# Designing a Minibinder Against a Cupin Domain Protein

The target is a cupin domain protein from Planctomycetia.

Target sequence: MAEQGHRIETLTFKPNGRVPNSRFPVLIHRAGVTAPPGVEMADAIEETFRRHDWLNNWRELGVYDYYHFHSTTHEVLGMARGSITLQLGGEGGTVVTLAPGDVVVLPAGTSHTRLDNSPDSHMVGGYPEGRDWDLIRDEKVTEAESRAAIKLIGSLPIPARDPVTGLPMTLWRDAPRTYGIQF

Starting binder: MPDLAIFEAIDERFLSPDQRRIFARYGGTPEFRDALRAAFEALADDPDFDFGDPQSLRKALRKVLRRLA

Computed backbone of the complex, before any changes:
């Protein structure tokens, strides 16, 4: 408990059938946000995201409980209260459990679903520059829709700042090219 | 088409501060009802939209609030 900062975990997912996933790693900031005394964690998380231009925020108990992804934007999720368990990368992917203050940065195309949550679970979301988001379900996406999504994902800019640290997204900028177009 | 009256009693925990402000300004107005109706009429053509799912309904609501901003 001498550590008062946070740590960053990375997970990379290859394409999973029609689900594109991303060459960019998912970033998990464990204990990435700490609320000041008297400040609600959801407010602290949202302020942190907004300060770094991750906007168009929402608050929900969690993400949808079916596999889905977004092709029009990257996404950030912050855990404000309780606990939630997610599966990332689609079927056969990685299961993670989030505690208050944890933040997950999801590259566009990354399949995710809620597997379980505590009764009091509460999450905050956001998107780079407040981009609008689409909803594509893994189980319904066609081959043509998957190819179109891959093209859109490849056209998205890399966000200027990490939603937690505000620093350049070097782990994305340095990621190996695997598919899509960087511009 | 869902009964739009469900949006008259929204749990504010699911709204960000900006969304609460917009909802306080526009909630109950004809402009709000017209914007909701237009949004849900557009969603009626989307076979993947689940009108029975509260989270999906709140997603649609937040889009309406953003447009009214």

All structures and binding effects described here are computed predictions, not experimental measurements.

## Trial 1: F14->Y, D18->V

Binder loop residue F14 rests against target E60, while D18, in helix 2, grazes target R50. With both mutations, binding is expected to fall sharply relative to the starting design, which remains the reference. No reliable pose emerges, so contacts cannot explain the loss.

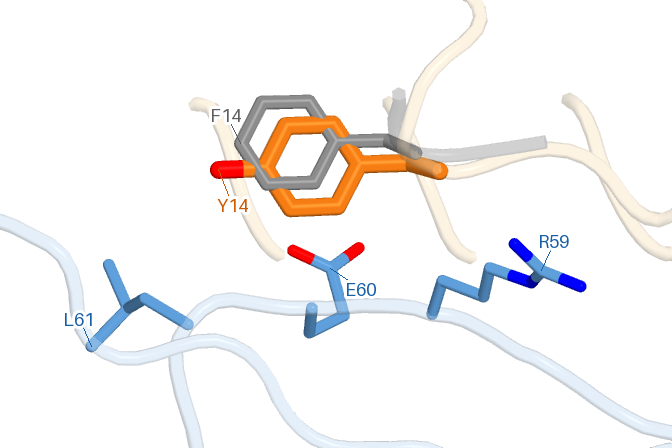
F14->Y near target R59, E60 and L61, overlaid on the earlier pose, with the old side chain gray, the new orange and target residues blue. The close-ups each come from a single predicted structure, whose polar contacts are dashed; only those that persist from model to model count as bonds in the text.

## Trial 2: R13->D, R20->Y

Binder loop residue R13 hydrogen-bonds through its backbone to target H122, and R20, in helix 2, sits near the similarly charged target R59. The prediction is severely impaired binding. The binder cannot be placed confidently, and any relief of charge repulsion evidently fails to compensate.

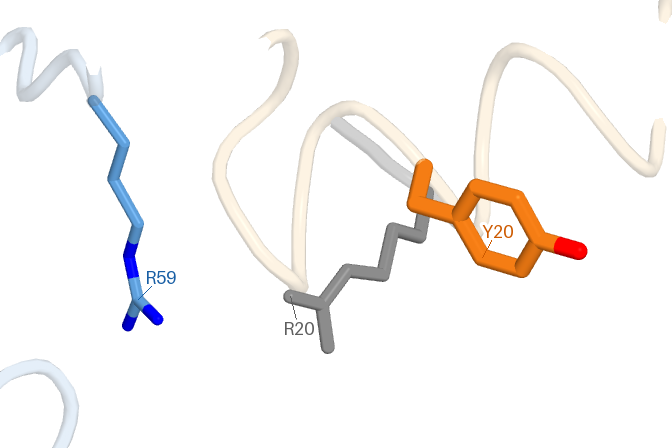
R20->Y beside target R59, overlaid on the earlier pose.

## Trial 3: R13->T, R62->Q

Besides R13, with its backbone bond to target H122, this trial alters R62 in helix 4, which lies against target W58 and forms a salt bridge with target E60. The predicted result is a regression. The pose is uncertain, but neutral glutamine cannot form that bridge, a plausible cost.

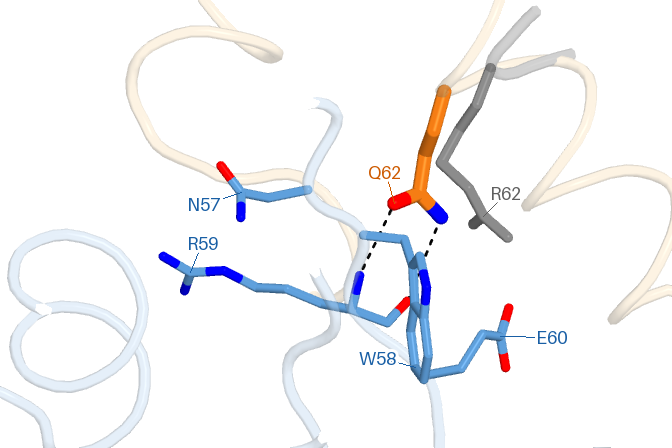
R62->Q with target N57, W58, R59 and E60.

## Trial 4: F14->Y, K59->Q

Binder F14 contacts target E60, and K59, in helix 4, leans on target W133. These mutations render the binder more potent in the model, making this the reference. Y14 retains E60, Q59 touches both target W58 and W133, and binder R62 gains a hydrogen bond to the target R59 backbone. Neutral glutamine may fit better between the tryptophans, though neither mutation is isolated. Tyrosine's acceptance here casts suspicion on D18->V in trial 1.

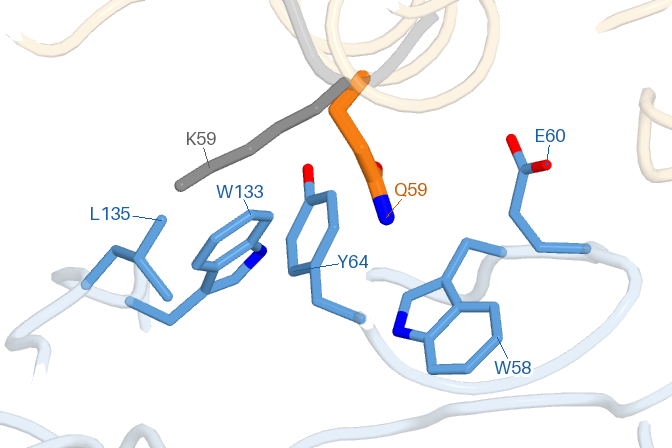
K59->Q with target W58, E60, Y64, W133 and L135.

## Trial 5: D18->I, R62->Y

Binder D18 now forms a salt bridge with target R50, while R62 engages target W58, E60 and the R59 backbone. So mutated, the binder is predicted to bind far more weakly. No dependable pose results. Both replacements are uncharged, so losing two salt bridges is the likely cause.

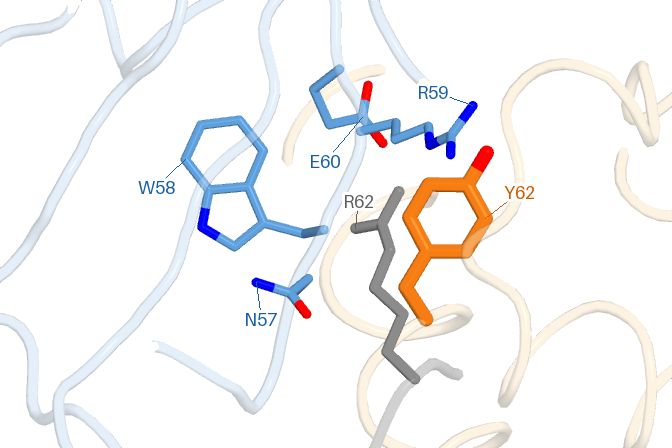
R62->Y with target N57, W58, R59 and E60.

## Trial 6: Y14->Q, P17->K

Binder Y14 rests on target E60, and P17, in helix 2, brushes target D43, E46 and R59. Binding is expected to drop steeply. Without a trustworthy pose, the cause is unclear, although glutamine offers less packing surface than an aromatic ring.

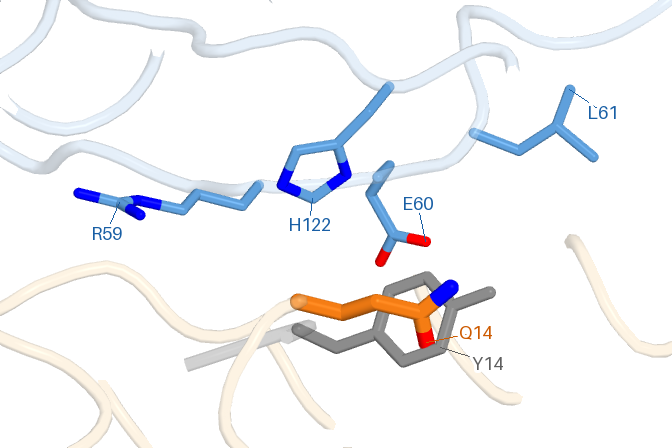
Y14->Q with target R59, E60, L61 and H122.

## Trial 7: L15->F, R62->H

Binder loop residue L15 skims target R59, while R62 holds target W58, E60 and the R59 backbone. The model indicates greatly impaired binding. F15 remains marginal, H62 keeps only W58, and binder S56 loses its hydrogen bond to target Y64. Histidine, shorter and mostly neutral, probably cannot replace arginine's polar contacts.

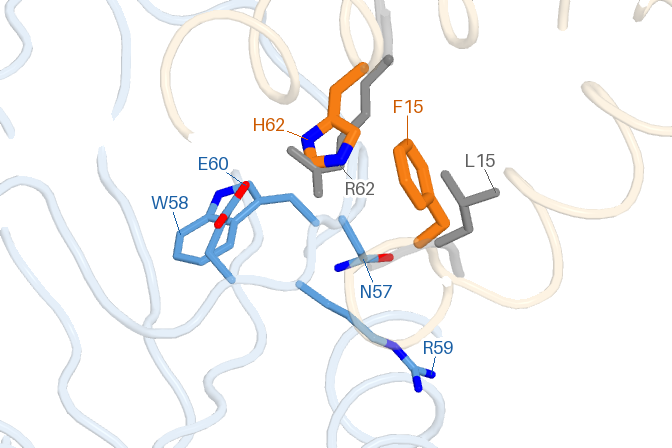
R62->H and L15->F with target N57, W58, R59 and E60.

## Trial 8: P17->A, S56->D

Binder P17 lightly touches target D43, E46 and R59; S56, in helix 4, hydrogen-bonds to target Y64. The pair is a predicted improvement and becomes the reference. A17 makes a backbone hydrogen bond to target E46, plausibly because alanine has the amide hydrogen that proline lacks. D56 keeps the Y64 bond, perhaps as a stronger acceptor. Binder S16 and K63 also settle against target N57 and W133, respectively. Either mutation could be responsible.

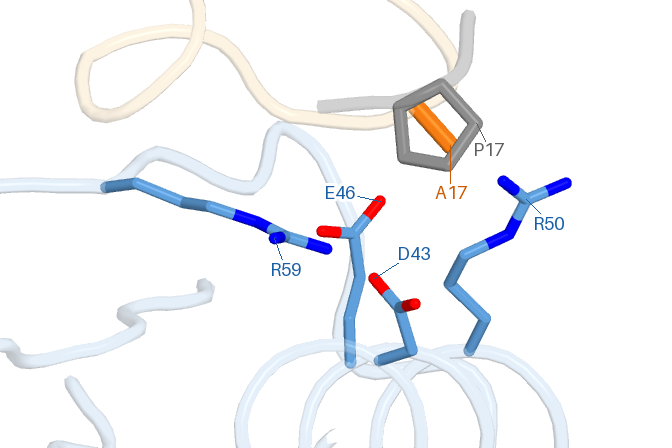
P17->A with target D43, E46, R50 and R59.

## Trial 9: L15->K, R62->P

Binder L15 is peripheral, near target R59, whereas R62 still engages target W58, E60 and the R59 backbone. The mutations render the binder less potent in the prediction. K15 adds no firm contact, and P62 only grazes target N56 and W58. Proline forfeits the salt bridge and may also distort helix 4.

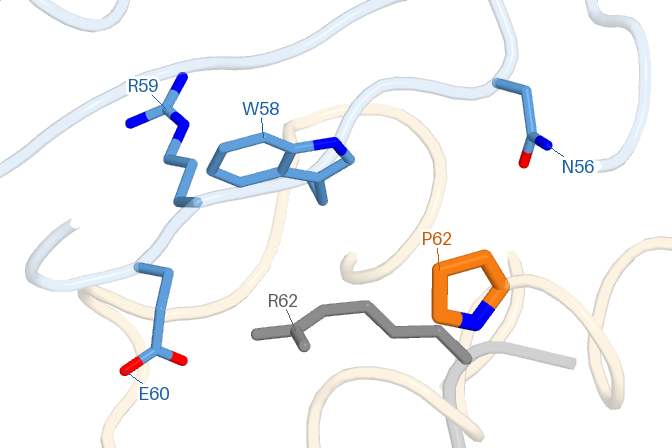
R62->P with target N56, W58, R59 and E60.

## Trial 10: Y14->M, D56->G

Binder Y14 lies against target E60 and L61, and D56 hydrogen-bonds to target Y64. With these changes, the binder is predicted to bind much less strongly. M14 preserves its packing and adds target H122, but G56 makes no stable contact, and binder Q59 also loses Y64. This points toward glycine, which lacks a side chain and tends to destabilize helices.

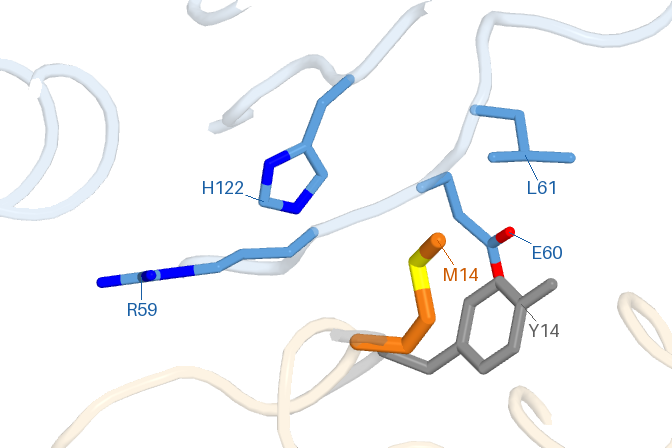
Y14->M with target R59, E60, L61 and H122.

## Trial 11: K63->Y, R66->E

In helix 4, binder K63 pairs with target D132 and contacts W133, while R66 touches target D132 and hydrogen-bonds to the G130 backbone. Binding is expected to decrease greatly. Y63 has no lasting contact, and E66 merely brushes target N56. Removing two positive charges and adding a negative one probably mismatches this acidic spot.

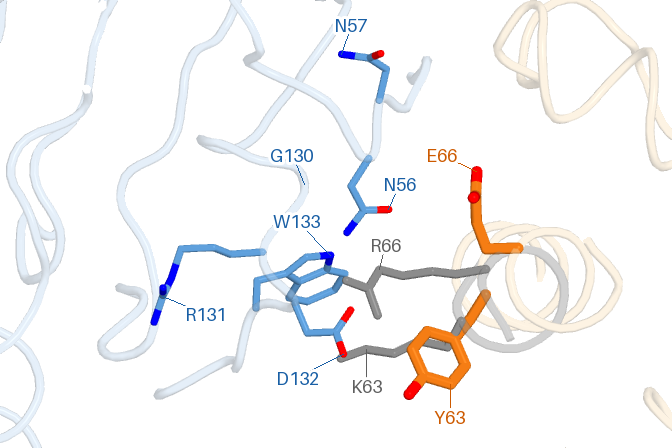
R66->E and K63->Y with target N56, N57, G130, R131, D132 and W133.

## Trial 12: R13->E, Q55->M

Binder R13 makes its backbone bond to target H122. Q55, in helix 4, contacts target E60 and Y64 and hydrogen-bonds to the G62 backbone. The prediction is improved binding, and this becomes the reference. E13 keeps its bond, packs against H122 and forms a salt bridge with target R81. M55 trades its hydrogen bond for added nonpolar contact with target L61 and V63. Both may contribute. Aspartate in trial 2 may have been too short, or undermined by R20->Y.

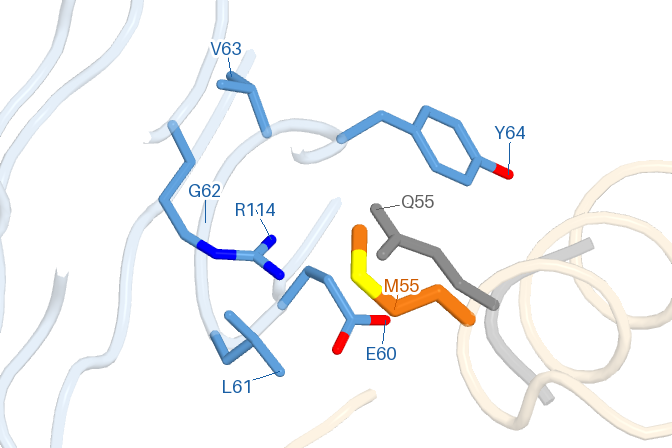
Q55->M with target E60, L61, G62, V63, Y64 and R114.

## Trial 13: F23->L, G27->R

Neither binder F23, in helix 2, nor loop residue G27 consistently touches the target. Predicted binding is essentially unchanged, and the reference stands. L23 and R27 also stay out of the interface, which probably explains the indifference.

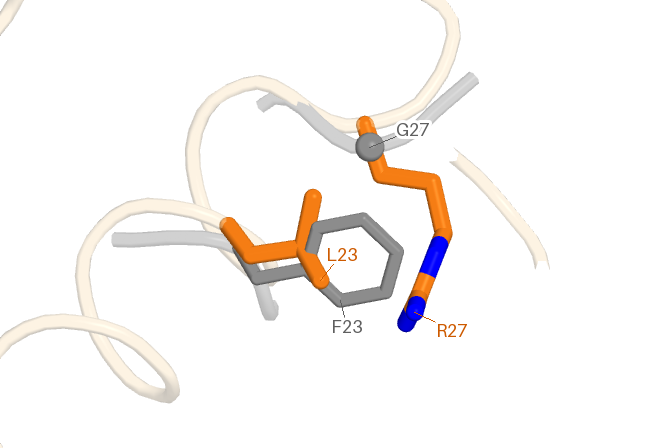
F23->L and G27->R, with no target residue close enough to draw.

## Trial 14: L15->I, R66->A

Binder L15 skims target R59. R66 contacts target N56, hydrogen-bonds to the G130 backbone and pairs with D132. These mutations render the modelled binder less potent. I15 stays marginal, and A66 loses all three contacts. Binder K63 takes up a salt bridge with D132, apparently an incomplete substitute.

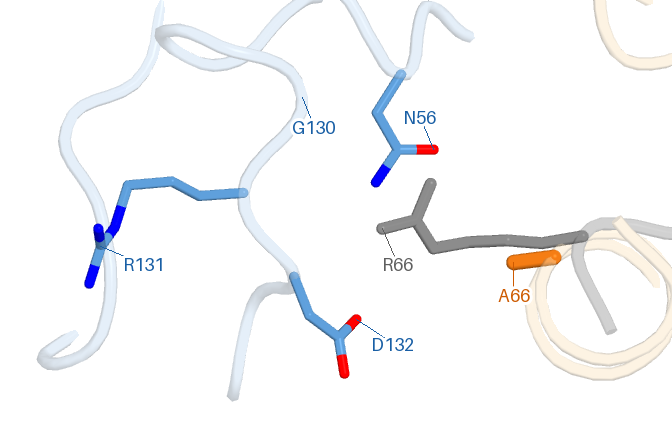
R66->A with target N56, G130, R131 and D132.

## Trial 15: R20->K, R58->A

Binder R20 sits near positively charged target R59, and R58, in helix 4, forms a salt bridge with target E60. With both replaced, the binder is predicted to bind less strongly. K20 preserves the unfavorable charge pairing, while A58 hardly reaches E60. The missing bridge is the likelier cause.

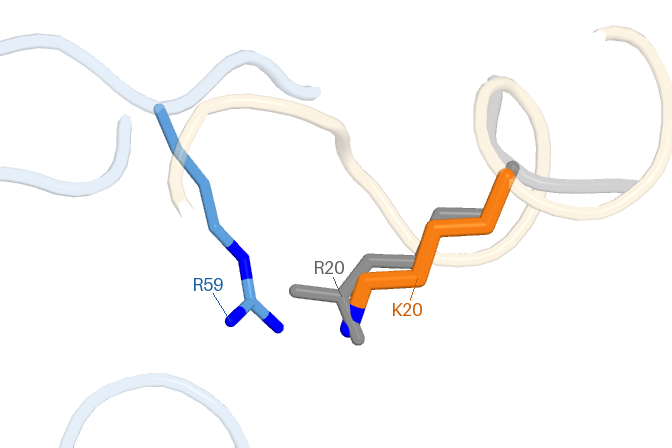
R20->K beside target R59.

## The resulting design

The best design comes from trial 12 and carries R13->E, F14->Y, P17->A, Q55->M, S56->D and K59->Q. Its interface is confidently modelled, and its predicted binding far exceeds that of the start.

Final binder: MPDLAIFEAIDEEYLSADQRRIFARYGGTPEFRDALRAAFEALADDPDFDFGDPMDLRQALRKVLRRLA

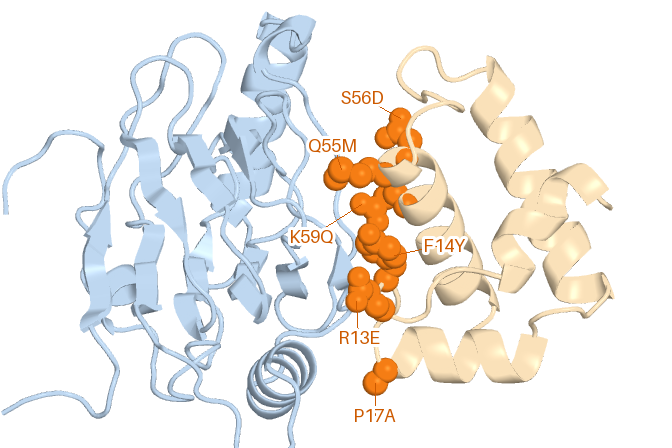
The final complex, with the target pale blue, the binder pale orange and side chains that differ from the start as orange spheres.

## What this target wants

The predictions favor positive side chains on binder helix 4: R58 and R62 for target E60, and R66, supported by K63, near target D132. They favor acids at binder positions 13 and 18, facing target R81 and R50, and a hydrogen-bond acceptor at 56 for target Y64.

Around these polar contacts, the favored binder has an aromatic residue at 14 against target E60, methionine at 55 against target L61, V63 and Y64, glutamine at 59 against target W133, and alanine at 17, whose backbone can bond to target E46.

The predictions argue against replacing the binder's arginines at 58, 62 and 66, placing hydrophobic residues at 18, or using glycine at 56. Changes at 15, 23 and 27 show no benefit. Because every trial pairs two mutations, these preferences for individual positions remain inferences.